Reshaping a nanobody's loops against the chaperone Skp

Skp is a periplasmic chaperone for outer membrane proteins, and the version targeted here came from Prevotellaceae. The site was a helical surface where leucines and phenylalanines lay among polar and charged side chains.

The target sequence: MKKNFIRAFALLTLVGLTSACNNSAPKMDEEPEAVATTTGEGMRIAYIEIDTLTAQYEFAKEKSLELEKKGTNARNTIQAKTAQLDKNAQAFQQKLQSNGFTSREQAEAAQANLQREQQNIVALQQRLENELANEQQKFLQAFQDSLDNFLADYNKDKKYDMIVNKAAVLYADKRFDITTDVVNGMNRRYKKMTASDSTKTK

The starting binder, a 116-residue nanobody: QVQLVESGGGLVQPGGRLRLSCAASGFFFFLMDMQWYRQSPGTERELVAAIKALLGITDYGDSVKGRFTISRDNAKTTVYLEMNSLKPEDTATYYCSAVFNEQTYWGRGTQVTVSS

Modelled complex:
């Protein structure tokens, strides 16, 4: 688990102003001349609410359920093996306390078997964690690729100059919202890509 | 962009119990490693409990082991901290934390006060 939890970020503004604005219009930075590429009729901007997209995109929904199921199954396997190890450890302690071993060698062999069982559980846990991390990375990459590829085609007709993540925007008029269009388009593309499976029995 | 909101803090007597909740707003909650941290006045923030995404492995700080239980509910996008056998030393601001895509996100914290 990652343990970095603080990034101190410096502020640096020194406030040393004294009634400087009395005899002239404030010499603020002049507002930049409006740039046609940032506003106005010559620039088309849209935004997407990524959280909404991922919640409604059928590929993402199906893959997230699949990945959650894989995680649950792996967790249940580790829990079952750990519970069995705990039982075996308790049985070993009871036998040790009751002088139930017939030799020192027998007791040492039993203890070694418990240690090996624990090591096997640790190794299995590491392998399952690595497999799930790989699946997670593949899922996130496939989602990003699907969005990027769709937007490239979508924008051939729409000709937006910029499509942004709503999360990166402090304010935007709702008319810039293309989330529903993108969701519907990506879902249609996904359905078409799976059409041979879905429409085979028609 | 992950938003975390803690709740469930309050004043409780020694030996009492509380349940903290941390609601997350991100769709990918099921892929987030979740933690609870706490900070008392004059101390550094310390790990209380952690739960990994998918495999669900948990870890606890030594001072709370056996008394606190972390859990998660992916359907509700919420992580919980069940706190039992509370002691005055558990008095702190408790923070929810998430790790996703190599970035760490923090909630605003909820106050837990244990006093008689």

All structures and binding outcomes described here were predicted by computer, and none was measured. Each round changed the parent, meaning the best design so far. Residues are numbered sequentially along each chain, without an antibody numbering scheme, and CDR1, CDR2 and CDR3 are the nanobody's binding loops.

Round 1 made Leu31Asn/Gln35Leu in CDR1. Leu31 rested against the target's Gln136, Phe139 and Leu140, while Gln35 had no steady contact. The variant was predicted to bind more weakly and could not be placed reliably. Polar asparagine probably suited that greasy patch poorly, though either change could have been responsible.

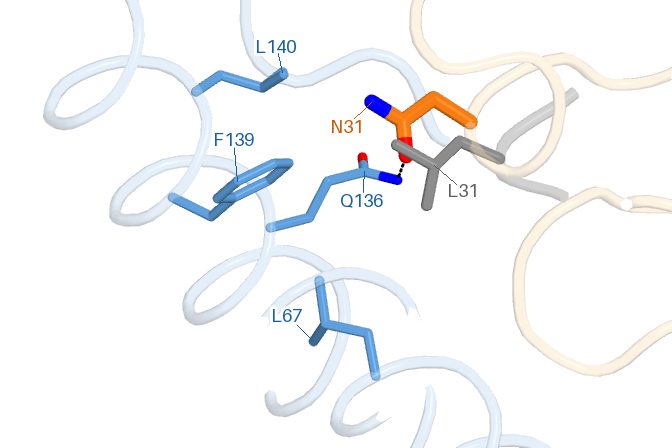
Leu31Asn beside target Gln136, Phe139 and Leu140, with the old side chain in gray, the new one in orange and target residues in blue. These views use one predicted model apiece and draw its polar contacts as dashes; the text follows the consensus of the predictions, so the two can differ.

Round 2 tried Phe27Met/Leu55Arg. Phe27 in CDR1 touched target Thr54 and Ala55, and Leu55 in CDR2 lay against target Ala74, Glu129 and Leu132. The result was inferior by the score, with no dependable binding position. Even with a glutamate nearby, arginine may have been hard to accommodate in a partly hydrophobic niche.

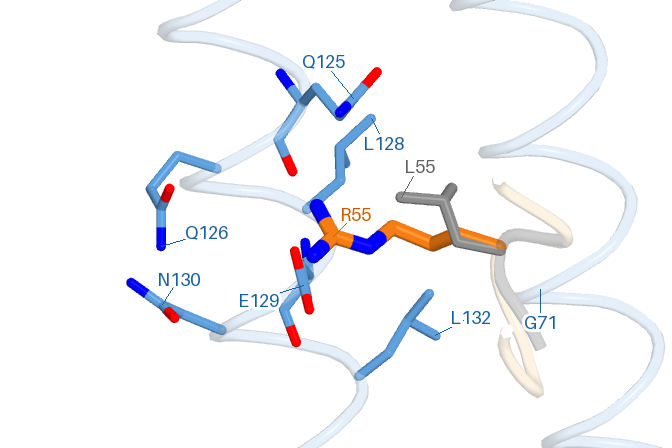
Leu55Arg laid onto the parent's pose, near target Glu129 and Leu132.

Round 3 brought Phe30Leu/Leu31Thr. Phe30 in CDR1 covered the target's Ser64, Leu67 and Glu68, and Leu31 met the patch around target Phe139. The modelled interface deteriorated, and the nanobody's placement became uncertain. Both side chains had shrunk, which plausibly left too little nonpolar surface against the helices.

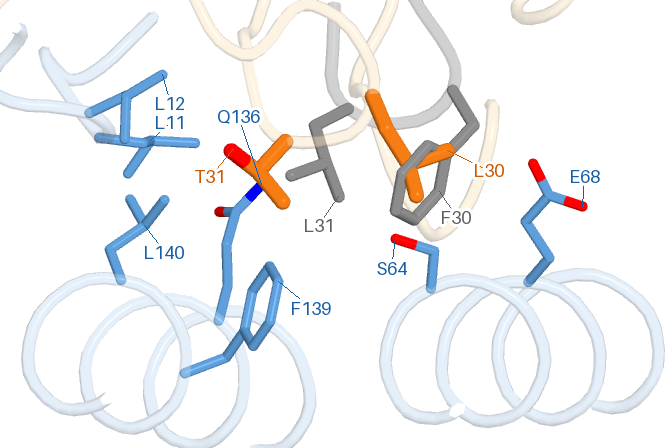
Phe30Leu/Leu31Thr with target Ser64, Glu68, Gln136, Phe139 and Leu140.

In round 4, Phe30Gly/Ile57Trp replaced the ring beside target Leu67 and a CDR2 isoleucine that touched target Gln125. Predicted binding was weaker, and no convincing complex formed. Glycine removes a side chain and loosens the backbone, while tryptophan adds bulk, so either could have disturbed the fit.

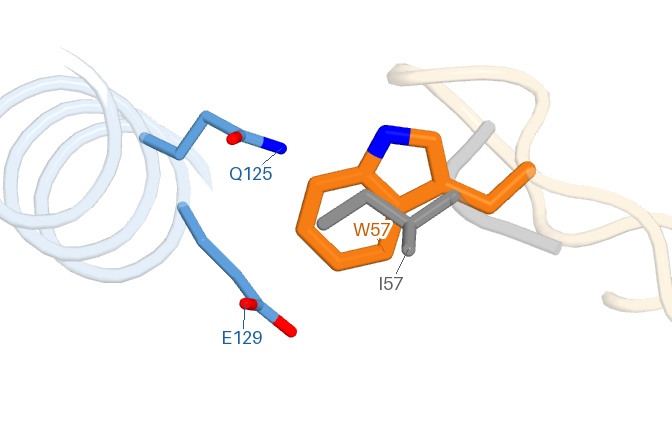
Ile57Trp near target Gln125 and Glu129.

Round 5 tested Leu55Val/Ile57Leu, at positions that contacted the target's Ala74, Glu129 and Leu132, and its Gln125, respectively. This design was inferior by the score and had no well-defined pose. Both replacements were still hydrophobic, suggesting that length and branching mattered too. The starting design remained the parent.

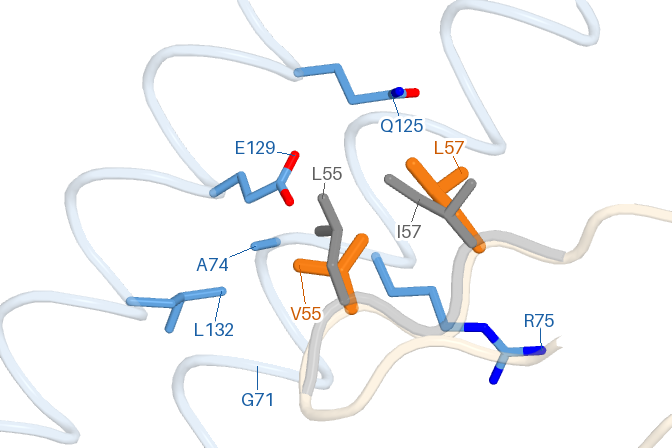
Leu55Val/Ile57Leu overlaid on the parent's pose, with target Ala74, Gln125, Glu129 and Leu132.

Round 6 made Gly56Phe/Ile57Thr in CDR2. Gly56 only grazed target Arg75, and Ile57 leaned on target Gln125. The variant was predicted to bind far more tightly and became the parent. The nanobody shifted, with Phe56 against Arg75 and Thr57 hydrogen bonding to the target's Gln125 and Glu129. An aromatic ring offers arginine a broad surface, and a hydroxyl suits polar neighbours, so both changes may have contributed.

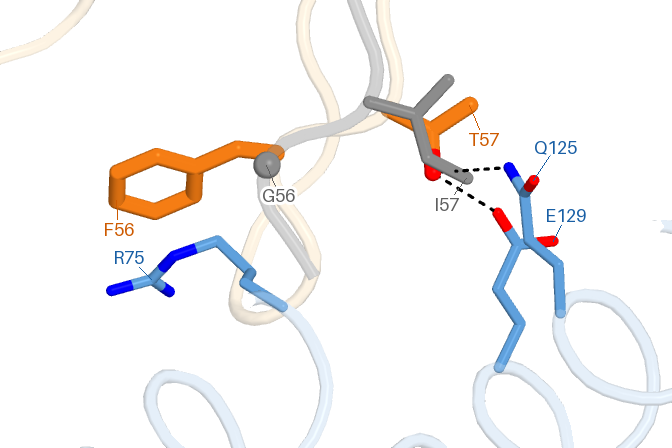
Gly56Phe/Ile57Thr with target Arg75, Gln125 and Glu129.

Round 7 introduced Leu54Asp/Thr57Lys. Leu54 in CDR2 touched target Leu132 and made a backbone hydrogen bond to target Arg75, while Thr57 bonded to target Gln125 and Glu129. The modelled interface deteriorated sharply, leaving no trustworthy pose. A charge beside Leu132 was probably costly, and lysine may have been too long to reproduce threonine's bonds.

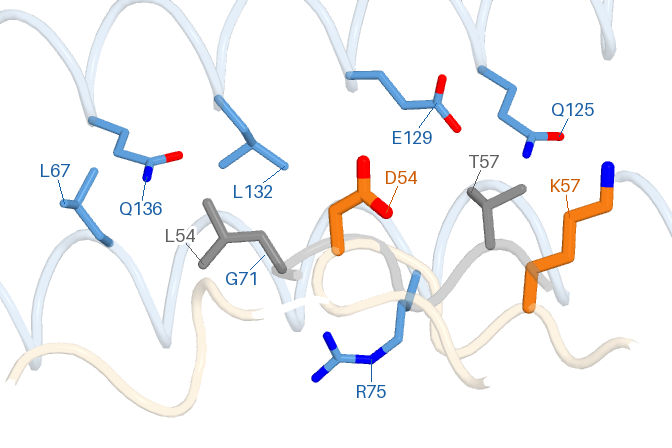
Leu54Asp/Thr57Lys among target Arg75, Gln125, Glu129 and Leu132.

Round 8 combined Phe27Asp/Leu55Tyr. Phe27 sat on target Thr54, and Leu55 was surrounded by target Ala74, Arg75, Glu129 and Leu132. The design was far inferior by the score, and its position on Skp was unresolved. Tyrosine may have crowded the leucine's niche, or aspartate may have been repelled by the target's nearby Asp51.

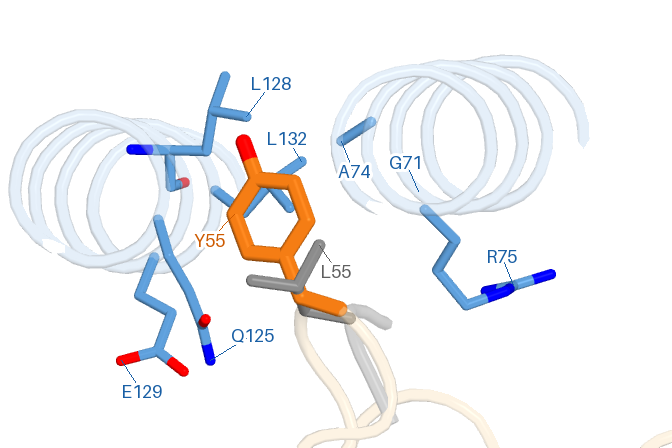
Leu55Tyr superimposed on the parent's pose, with target Ala74, Arg75, Glu129 and Leu132.

Round 9 tried Phe27Ile/Leu31Trp. Phe27 contacted target Thr54, while Leu31 lay on target Gln136, Phe139 and Leu140, with a backbone hydrogen bond to Gln136. Binding was predicted to be much weaker. Ile27 kept Thr54 and Trp31 kept Gln136, but the tryptophan met target Leu67 in place of Phe139 and Leu140. As the pose moved, binder Phe28 lost target Phe143, and binder Leu55 traded target Leu132 for Gln125. The large ring may have pushed the nanobody off its hydrophobic footing.

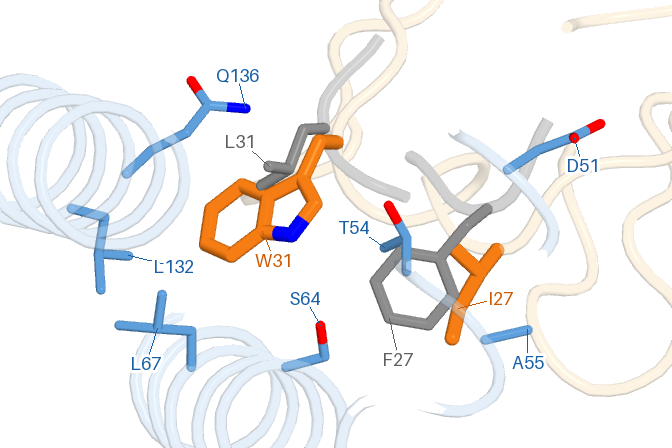
Phe27Ile/Leu31Trp with target Thr54, Leu67 and Gln136.

Round 10 made Phe27His/Ala53Pro. Phe27 still rested on target Thr54, and Ala53 in CDR2 had no steady partner. The modelled interface improved, and both changes were carried forward. His27 touched the target's Thr54 and Asp51, with a backbone hydrogen bond to the latter, while Pro53 just brushed target Gln136. Histidine plausibly suited this polar spot, and proline may have stiffened its loop, but their effects were not separated.

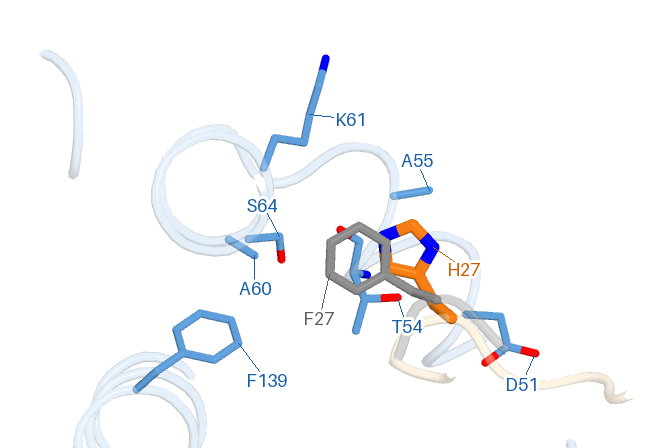
Phe27His near target Asp51, Thr54 and Ala55.

In round 11, Phe30Ser/Pro53Ser replaced the ring on target Ser64, Leu67 and Glu68 and the proline that skimmed target Gln136. By the score, it was greatly inferior. Ser30 retained only Glu68, and Ser53 remained marginal. The nanobody moved, its Gln1 gaining a backbone hydrogen bond to target Asp51 and its Phe28 and Leu31 reaching target Ser64. Meanwhile His27 lost its backbone bond to Asp51 and its contact with target Thr54, and Phe28 lost target Leu140. The Phe30 ring may have been holding CDR1 in place.

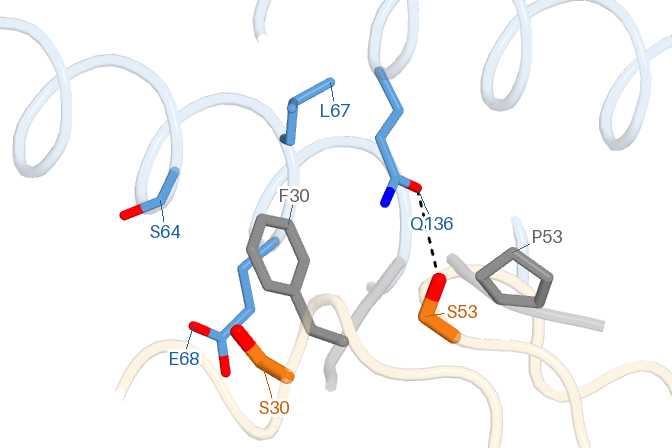
Phe30Ser/Pro53Ser with target Ser64, Leu67, Glu68 and Gln136.

Round 12 tested Leu54Val/Leu55Arg. On the target, Leu54 touched Leu67 and Leu132 and had a backbone bond to Arg75, while Leu55 contacted Ala74, Arg75, Glu129 and Leu132. The variant was predicted to bind far more weakly, with no reliable placement. As in round 2, arginine at 55 came with another change, so an aversion to charge there remained an inference.

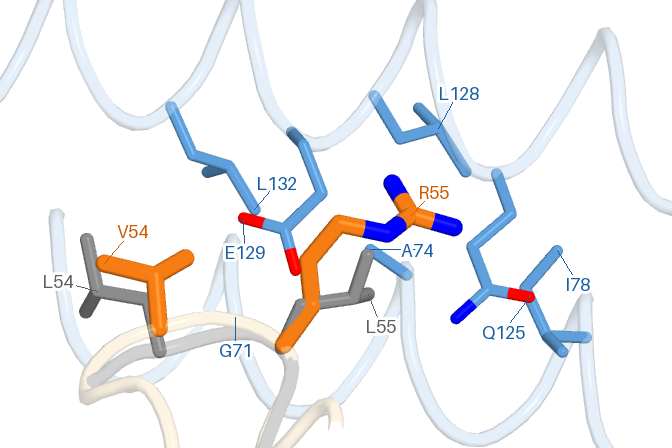
Leu54Val/Leu55Arg laid onto the parent's pose, near target Ala74, Glu129 and Leu132.

Round 13 turned to CDR3 with Phe100Leu/Glu102Lys. Phe100 lay against target Leu140, and Glu102 made no lasting contact. The design was superior by the score and became the parent. Leu100 scarcely reached Leu140, Lys102 had no steady partner, and the binder's Lys52 in CDR2 gained contact with target Glu129. The contacts at the changed positions did not explain the gain.

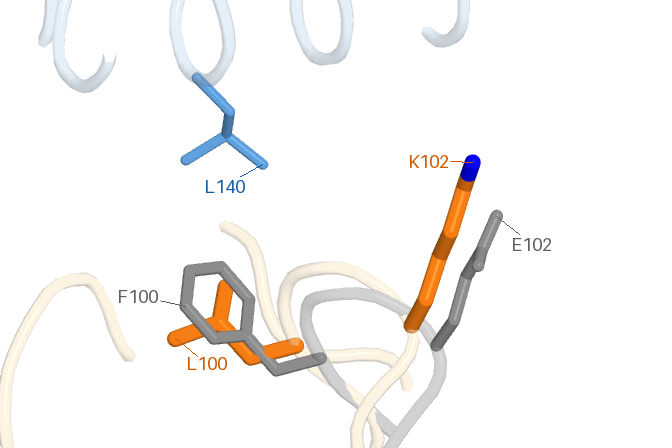
Phe100Leu/Glu102Lys with target Leu140.

Round 14 brought His27Arg/Lys52Glu. His27 now touched the target's Ile50, Asp51 and Thr54, with backbone and side-chain hydrogen bonds to Asp51, and Lys52 lay on target Glu129. The modelled interface deteriorated severely. Arg27 kept only the backbone bond and Thr54, while Glu52 put a negative charge close to Glu129. Repulsion was a likely cause, possibly compounded by the lost histidine contacts.

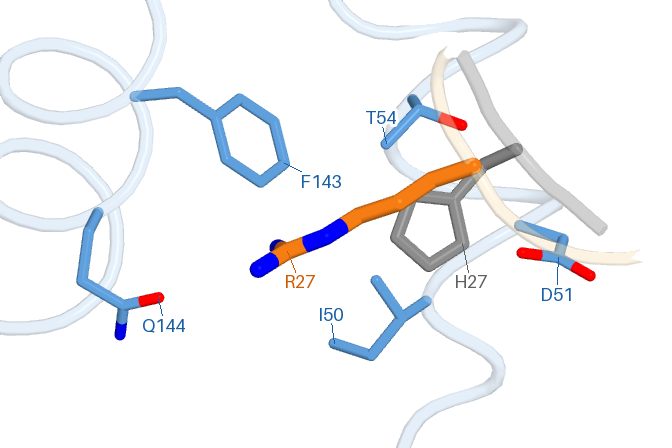
His27Arg beside target Ile50, Asp51 and Thr54.

Round 15 restored two starting residues through His27Phe/Phe56Gly, replacing the histidine bonded to target Asp51 and the ring on target Arg75. Predicted binding weakened. Phe27 kept the backbone bond and touched target Ile50 and Thr54, but lacked the side-chain bond, and Gly56 hardly reached Arg75. Either loss could have accounted for the decline.

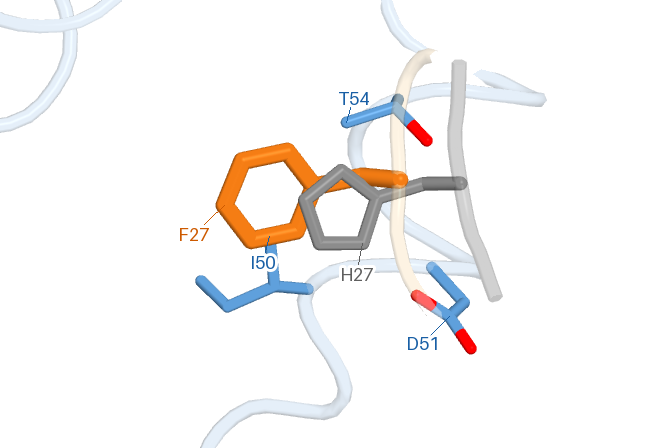
His27Phe beside target Ile50, Asp51 and Thr54.

Round 16 made Phe30Ile/Phe56Gly. Phe30 spanned target Ser64, Leu67 and Glu68, and Phe56 rested on target Arg75. The variant was far inferior by the score. Ile30 missed Leu67, Gly56 had no steady contact, and binder His27 lost target Ile50 and its hydrogen bonds to Asp51. Round 15 shared Phe56Gly and fell less, suggesting that Phe30Ile cost more than His27Phe.

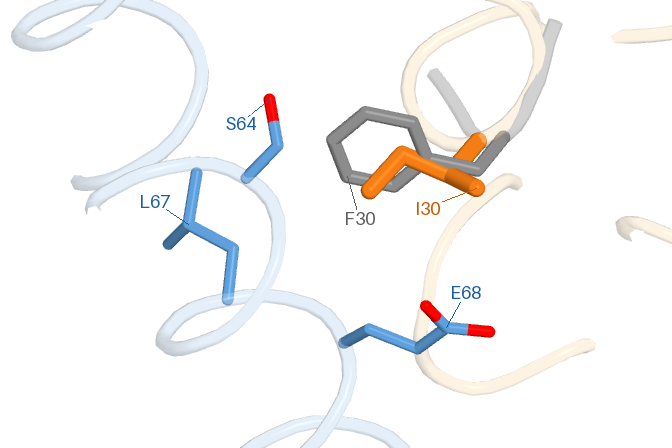
Phe30Ile with target Ser64, Leu67 and Glu68.

The best design was the one from round 13, carrying Phe27His/Ala53Pro/Gly56Phe/Ile57Thr/Phe100Leu/Glu102Lys. It was predicted to bind far more tightly than the start, with a confidently modelled interface.

Its sequence: QVQLVESGGGLVQPGGRLRLSCAASGHFFFLMDMQWYRQSPGTERELVAAIKPLLFTTDYGDSVKGRFTISRDNAKTTVYLEMNSLKPEDTATYYCSAVLNKQTYWGRGTQVTVSS

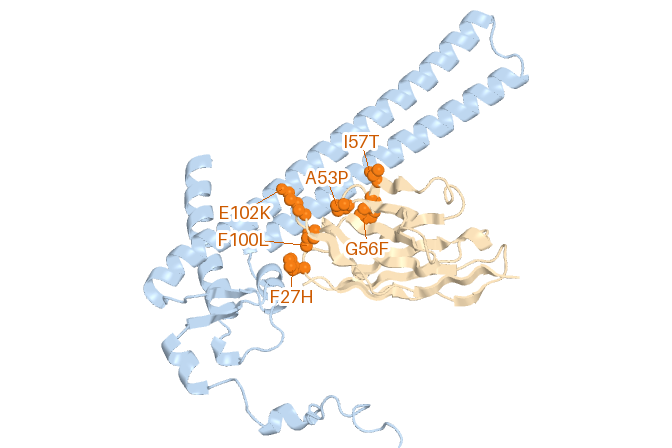
The whole final complex, with Skp in pale blue, the nanobody in pale orange and side chains that differ from the start as orange spheres.

For this target, the predictions favored a closely fitted hydrophobic core in CDR1 and CDR2. That meant phenylalanine at binder position 30 reaching target Leu67, leucine at 31 on target Phe139 and Leu140, and leucines at 54 and 55 around target Leu132. Binder Phe28 also lay on the Phe139 patch, though it was never varied. Around that core, the favored designs had histidine at 27 bonding to target Asp51, an aromatic ring at 56 against target Arg75, and lysine at 52 and a small hydroxyl side chain at 57 facing target Glu129.

The predictions disfavored designs that shrank Phe30, changed the size or polarity of the three leucines, or put an acid at 52 beside the target's glutamate. Because every round changed two residues, these preferences were best supported where several variants agreed, at binder positions 30, 31 and 55.